Client: The target is RNA polymerase sigma-70 factor expansion family 1, from Bacteroidales: MRKPRNVTDSNMTFDNIYSEYYQRCFLFAKSYLHDEMLSKDIVSEAMITLWTTMKTEEVDNVRAFLMTVVKNQSLNHLRNEHLRMEARENILNDELYELDFRISSLDACNPTDIFSEEIDRIVNRTLDTLPLQTRNVFRMSRYENKSIKEIADALNISVKGVDYHISKALKALRVSLKDYLYLFFF

The starting minibinder is: EDEYLESLLESFDDVVRRRERGDGDEGEITRELYDILVQTMMFLFFTDDEEDEDRAVELIIDILPALR

Structure prediction before any mutation:
Amino acid sequence: MRKPRNVTDSNMTFDNIYSEYYQRCFLFAKSYLHDEMLSKDIVSEAMITLWTTMKTEEVDNVRAFLMTVVKNQSLNHLRNEHLRMEARENILNDELYELDFRISSLDACNPTDIFSEEIDRIVNRTLDTLPLQTRNVFRMSRYENKSIKEIADALNISVKGVDYHISKALKALRVSLKDYLYLFFF
Amino acid sequence: EDEYLESLLESFDDVVRRRERGDGDEGEITRELYDILVQTMMFLFFTDDEEDEDRAVELIIDILPALR
Repeated sequence: MRKPRNVTDSNMTFDNIYSEYYQRCFLFAKSYLHDEMLSKDIVSEAMITLWTTMKTEEVDNVRAFLMTVVKNQSLNHLRNEHLRMEARENILNDELYELDFRISSLDACNPTDIFSEEIDRIVNRTLDTLPLQTRNVFRMSRYENKSIKEIADALNISVKGVDYHISKALKALRVSLKDYLYLFFF
Repeated sequence: EDEYLESLLESFDDVVRRRERGDGDEGEITRELYDILVQTMMFLFFTDDEEDEDRAVELIIDILPALR
């Protein structure tokens, strides 16, 4: 078991940071770039930038630093790809629109806290605020993979009632998940 | 818009099928699932179509257990 403390020397701190964040940074970059090798290169450069910066400065938020560098370099590559795509004789509007969507979403992104554990916590907390039956219906549908008819039979309610509960749960989840992202992106 | 979300759904289905077959490295599967999760969260934030929002939320909810 590794000793769980803040690292006390710069080499040990960097090695721990590299091990903890490399994969997360890589997956973030790849989700936008759709290019494994480019993503590896961008993350490696971000790690070098962090290491160099740590030699002369205290970095207060390592995650924010790394994700900001990765975000900015990924944006540069996507914008260059957009320029190349616009120059193509037979460009399809859907292809250009998809790239524009990635650029716009990444540009607006504050990438410091997109983690599956936090998203999972928000989902569970949101479901816990719902009326018991609404929560039960949604869990049966998504976590137990029961059909609307199976849920209606199990709970002795109408199919329309099941649909109503699912819609209420989805609305609450949309609000909570979008609020989470809004707080981190603006 | 619809084409992007359909691509995410297809990617998730493909990853799940490969995992069920035991096809591929578990670390690679986890990386692919996380990639789909992030892209779906971004899509949810920027789309303004309620039906697409509901579908994105459903996908997010389905991915989370697969990441555990």

Consultant: Every structure and change in binding here is predicted, not measured.

Client: Is the effect of the binder swaps Met42Thr/Phe43Ile/Glu58Arg/Arg68Ala on affinity positive, negative, or null?

Consultant: Strongly negative, by prediction, so the starting design remains the parent sequence. Position 42 keeps the target's Phe185 but loses its Tyr32, position 58 leaves its Arg142, and Ala68 gives up a salt bridge to its Asp120. Position 43 makes no lasting contact either way. No single swap can be blamed.

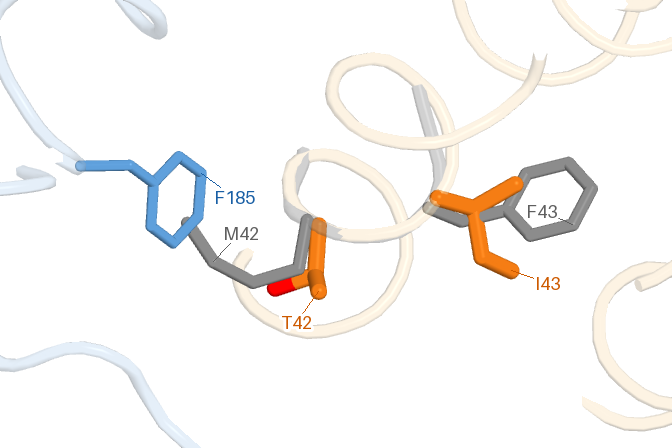
Met42Thr/Phe43Ile near target Phe185, with old side chains gray, new ones orange and target residues blue. Each close-up shows one of several predicted models, with close polar atoms joined by dashes; only those that persist from model to model count as bonds in the text.

Client: Would Val38Gln hurt how this binder sticks?

Consultant: No, likely no real effect, and the parent sequence stays. Val38, on the binder's second helix, has no stable partner. Glutamine reaches the target's Pro111 as the pose shifts, apparently to little benefit.

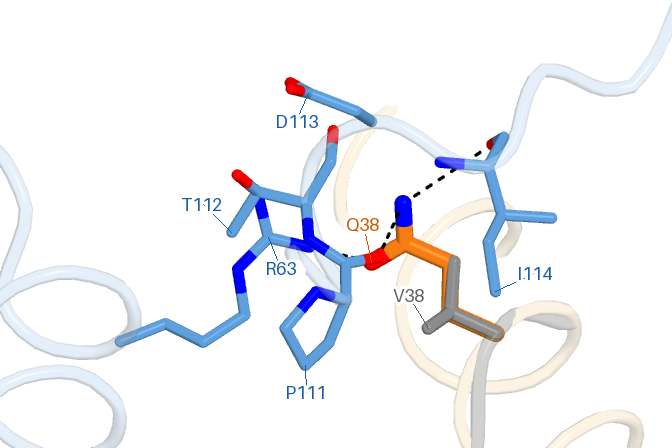
Val38Gln near target Pro111, Thr112 and Asp113.

Client: Categorise Ile61Met/Asp62Glu/Pro65Ser/Arg68Ile: affinity-enhancing, affinity-reducing, or affinity-neutral.

Consultant: Predicted to be sharply affinity-reducing, and dropped. In the parent sequence, Ile61 nestles among the target's Val123, Phe138, Arg142, Tyr143 and Leu173, Pro65 meets its Tyr143, and Asp62 and Arg68 pair with its Arg142 and Asp120. The variant cannot be placed reliably, so its contacts are unknown.

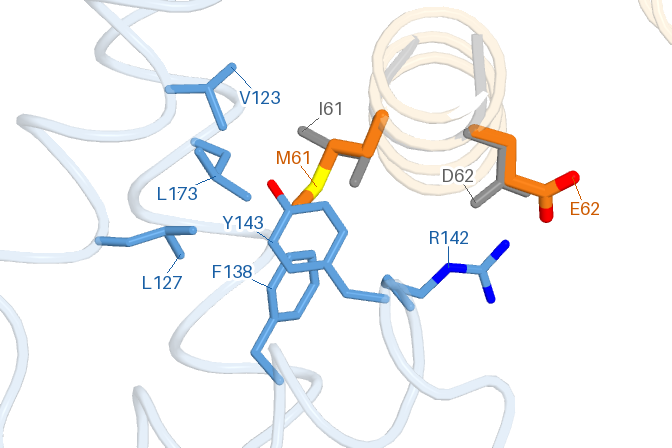
Ile61Met/Asp62Glu laid onto the parent pose, near target Phe138, Arg142 and Tyr143.

Client: Which way does Glu1Tyr/Leu67Tyr shift affinity?

Consultant: Downward; affinity likely drops, and neither swap is kept. Position 1 stays free of steady contact, while Tyr67 rests against the target's Ser116, which leucine only grazes. These contacts don't explain the loss.

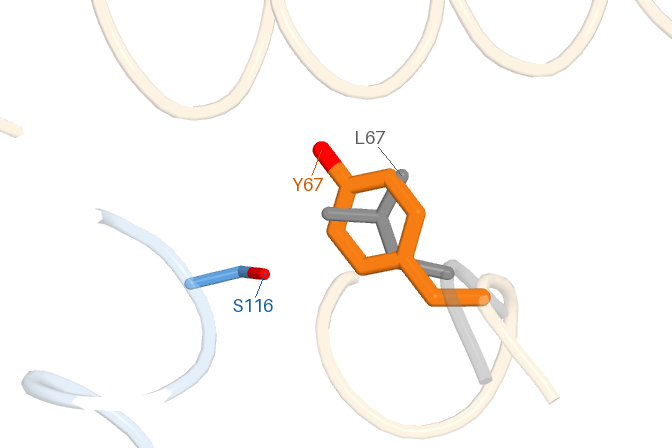
Leu67Tyr beside target Ser116.

Client: Is the effect of Phe45Leu/Glu50Ser/Asp54His/Glu58Arg positive, negative, or null?

Consultant: Heavily negative in the prediction, so the set is discarded. Phe45 normally lies against the target's Leu181, Tyr182 and Phe185, while Glu50 and Asp54 form salt bridges with its Arg174, and Glu58 adjoins its Arg142. No dependable pose emerges, but stripping acids from beside those arginines plausibly contributes.

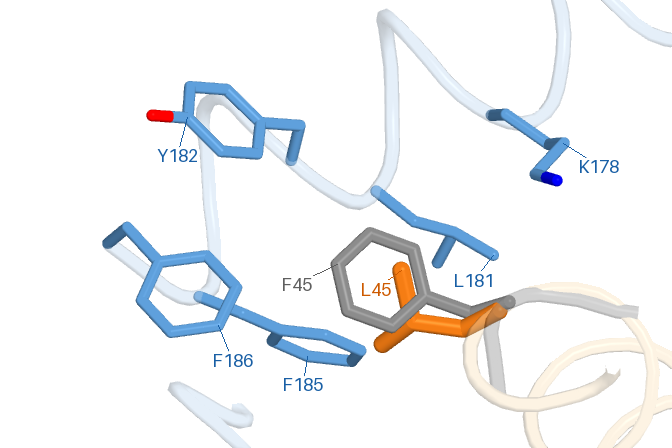
Phe45Leu laid onto the parent pose, near target Leu181, Tyr182 and Phe185.

Client: Would Glu58Arg alone hurt binding?

Consultant: Yes, it's predicted to hurt, so Glu58 stays. Both residues, on the binder's third helix, touch the target's Arg142 and Leu170, but arginine puts a positive charge close to Arg142. Repulsion is the likely cost.

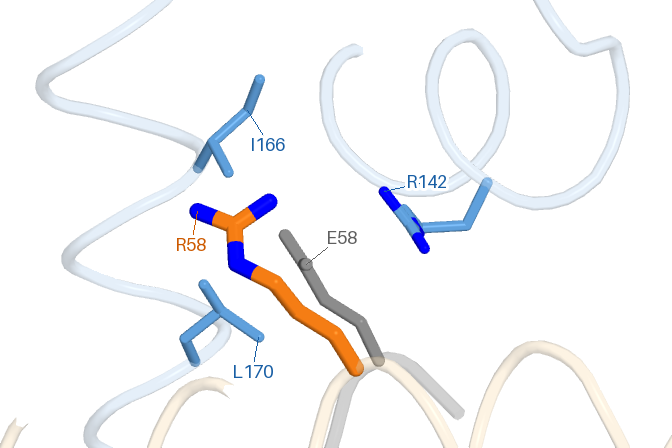
Glu58Arg beside target Arg142 and Leu170.

Client: How would you categorise Pro65Ile?

Consultant: Affinity-enhancing, as modelled, and it becomes the parent sequence. Both residues lean on the target's Tyr143, though the pose shifts. Proline lacks the backbone NH used in helical hydrogen bonding, so isoleucine may steady the third helix while giving the ring a good nonpolar partner.

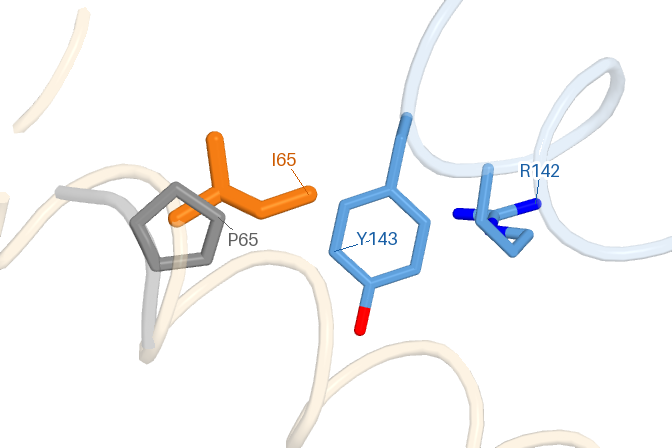
Pro65Ile near target Arg142 and Tyr143.

Client: Predict the direction in which Phe45Ile/Asp54Met shifts affinity.

Consultant: Likely downward, so this round changes nothing. Ile45 keeps phenylalanine's partners and adds the target's Phe186. Met54 reaches its Lys171 but forfeits the Arg174 salt bridge. The pose moves, and the binder's Leu37, Met41 and Ile61 each lose some hydrophobic packing. Either swap could be responsible.

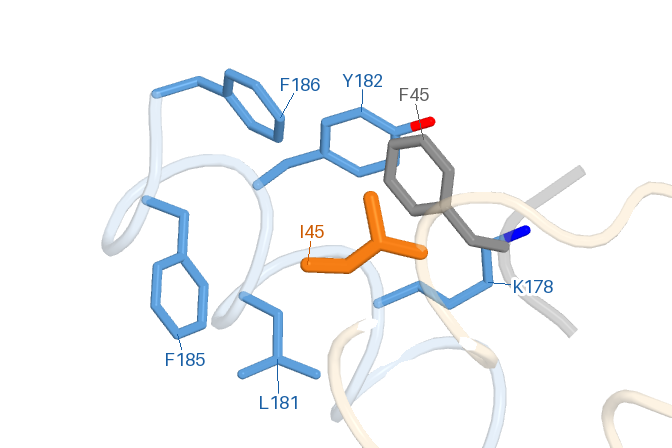
Phe45Ile near target Leu181, Tyr182, Phe185 and Phe186.

Client: Is Met41Val positive, negative, or null for affinity?

Consultant: Very negative, as computed, and it is set aside. Met41 reaches the target's Ile119, Leu177 and Leu181. Valine keeps Leu181 and gains Phe115, but the binder shifts and its Leu37 also loses Ile119. Valine, branched close to the backbone, may fit this helical site poorly.

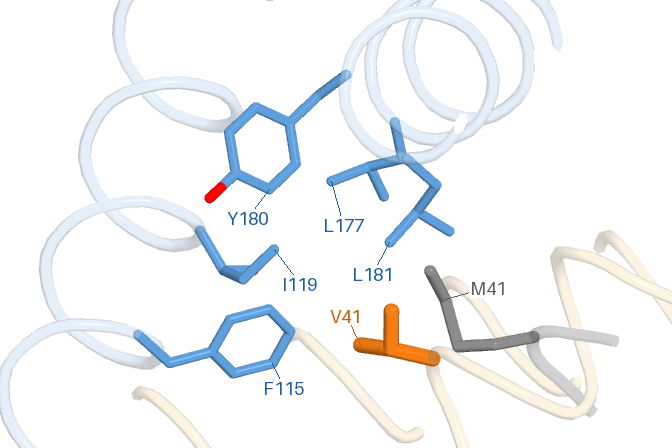
Met41Val among target Phe115, Ile119, Leu177 and Leu181.

Client: Would Leu64Lys hurt binding?

Consultant: Yes, it's predicted to hurt badly, so leucine stays. Leu64 lies against the target's Ser116, Ile119 and Asp120. Lysine hydrogen-bonds to Ser116 and pairs with Asp120, but the binder's Arg68 loses its own bridge to Asp120. Trading one bridge for another probably cannot pay for placing a charge against Ile119.

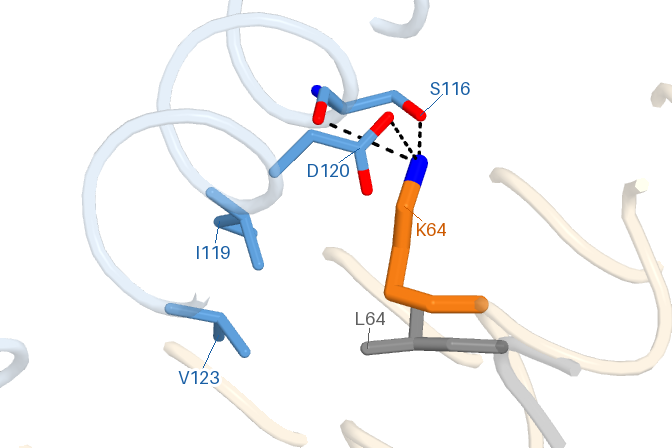
Leu64Lys near target Ser116, Ile119 and Asp120.

Client: Which category fits Thr47Trp/Asp62Glu?

Consultant: Affinity-reducing, by prediction, and not retained. Loop residue 47 goes from brushing the target's Lys178 to resting on its His34. Glu62 keeps the charge but loses aspartate's salt bridge to target Arg142, perhaps through its extra length or the shifted pose.

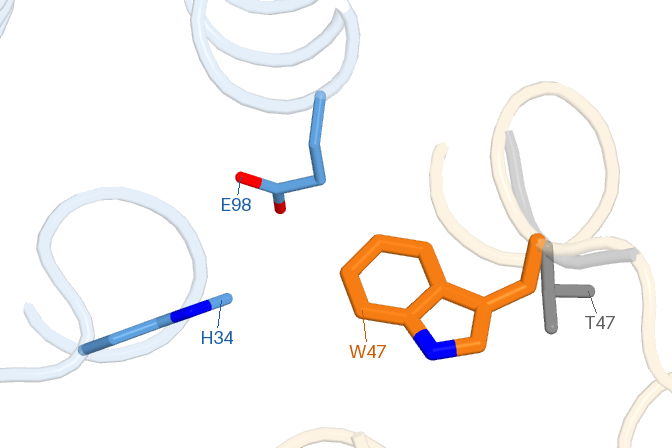
Thr47Trp near target His34 and Glu98.

Client: Which way does Tyr34Gln/Val38Gln/Met41Ala/Glu58Leu move affinity?

Consultant: Upward; affinity likely rises, and all four enter the parent sequence. Gln34 exchanges tyrosine's packing on the target's Thr112 and Phe115 for hydrogen bonds to its Asp113 and Ser116. Gln38 adds target Cys109 and Pro111. Ala41 settles against target Phe115 and Leu181 much as valine does, so those contacts don't explain the different outcomes. Leu58 keeps glutamate's partners, offering target Leu170 a nonpolar neighbour. The credit cannot be divided.

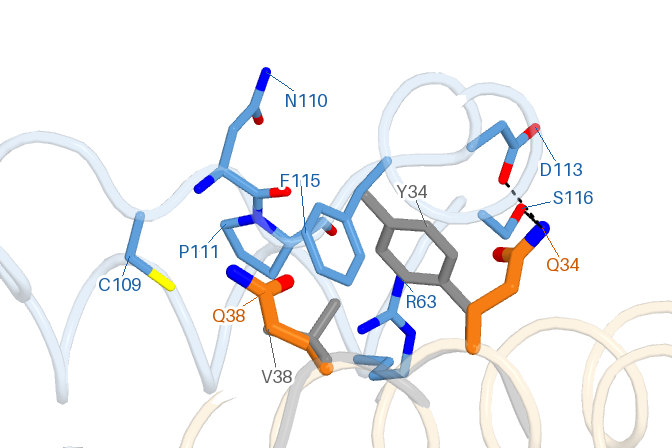
Tyr34Gln/Val38Gln near target Pro111, Asp113, Phe115 and Ser116.

Client: Is the effect of Tyr4Trp/Asp54Tyr positive, negative, or null?

Consultant: Predicted negative, leaving the parent sequence unchanged. Trp4 loses tyrosine's contact with the target's Leu27. Tyr54 spreads across its Leu170, Lys171 and Arg174 but cannot form aspartate's salt bridge, and the binder's Glu50 loses its bridge to Arg174 too. That lost charge pairing may be the cause.

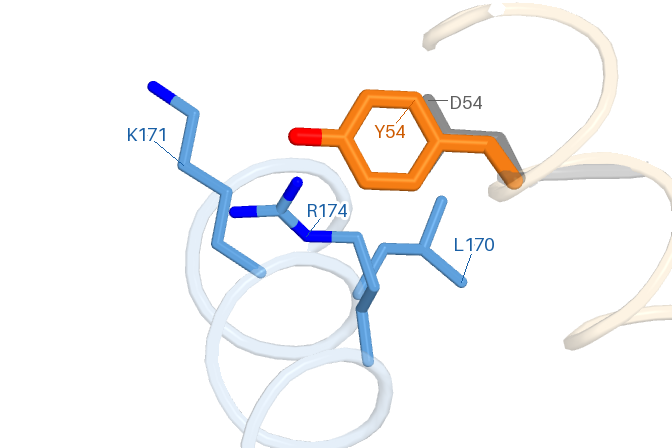
Asp54Tyr near target Leu170, Lys171 and Arg174.

Client: Would Phe45Ala/Val57Ile hurt binding?

Consultant: No, it's expected to help, and both swaps are adopted. Ile57 keeps the target's Leu170, Leu173 and Arg174 and extends to its Leu177. Ala45 leaves the target's aromatic rings, retaining only Leu181, while the binder's Leu44 gains Leu181 and its Phe46 gains Phe185. The pair may let the helices seat better, though neither swap appears alone.

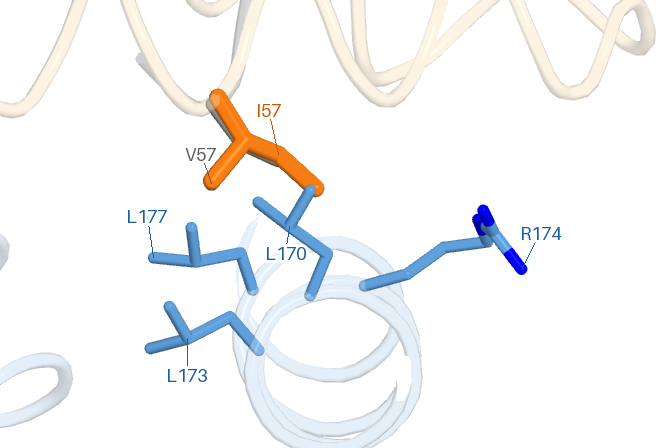
Val57Ile among target Leu170, Leu173, Arg174 and Leu177.

Client: How would you categorise Ala45Lys?

Consultant: Affinity-neutral, as predicted, so alanine stays. Beyond alanine's contact with the target's Leu181, lysine hydrogen-bonds to the target backbone at Leu181, Phe184 and Phe186. However, the binder's Met42 and Phe46 both lose target Phe185, which may cancel the gain.

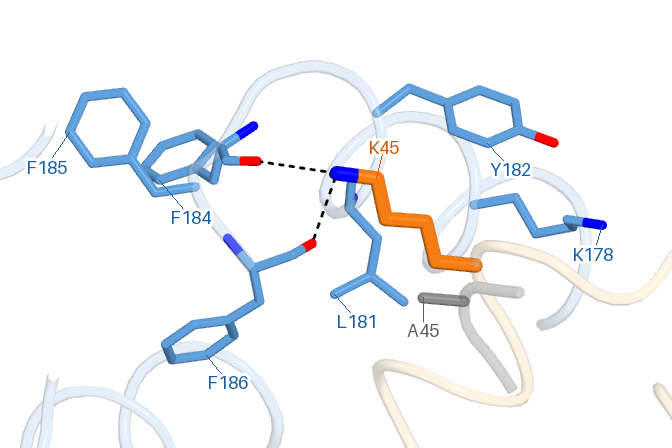
Ala45Lys near target Leu181, Phe184, Phe185 and Phe186.

Client: Which design comes out best overall?

Consultant: The one carrying Tyr34Gln/Val38Gln/Met41Ala/Phe45Ala/Val57Ile/Glu58Leu/Pro65Ile, predicted to bind far better than the start, with a confidently modelled interface: EDEYLESLLESFDDVVRRRERGDGDEGEITRELQDILQQTAMFLAFTDDEEDEDRAILLIIDILIALR

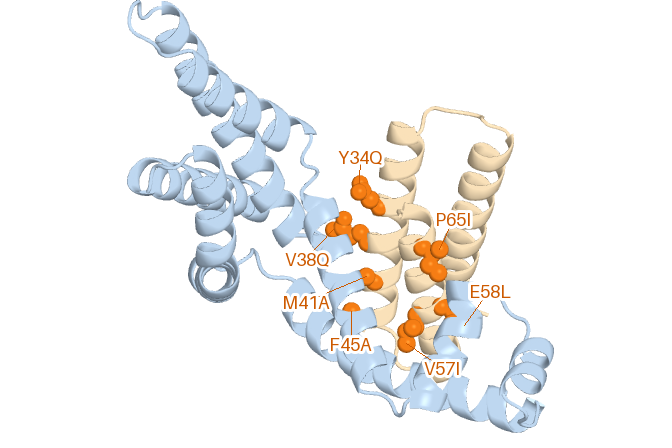
The final complex, with target pale blue, binder pale orange and changed side chains as orange spheres.

Client: What does this target want from a binder?

Consultant: The predictions favor two helices with nonpolar faces, edged by complementary charges. On the third helix, the binder's Ile57, Leu58, Ile61, Leu64 and Ile65 cover the target's Ile119, Val123, Phe138, Tyr143, Leu170, Leu173 and Leu177. On the second, Leu37, Met42, Leu44 and Phe46 meet the target's Phe115, Leu177, Leu181 and Phe185. Alanine can serve at binder positions 41 and 45, and glutamine at 34 supplies hydrogen bonds, though these arrive only in combinations.

The predictions also favor keeping the binder's Glu50, Glu53 and Asp54 facing target Arg174, Asp62 facing Arg142, and Arg68 facing Asp120. They argue against arginine at binder position 58, lysine at 64, valine at 41 and proline at 65, and every variant replacing Asp54 fares worse, though always with other swaps.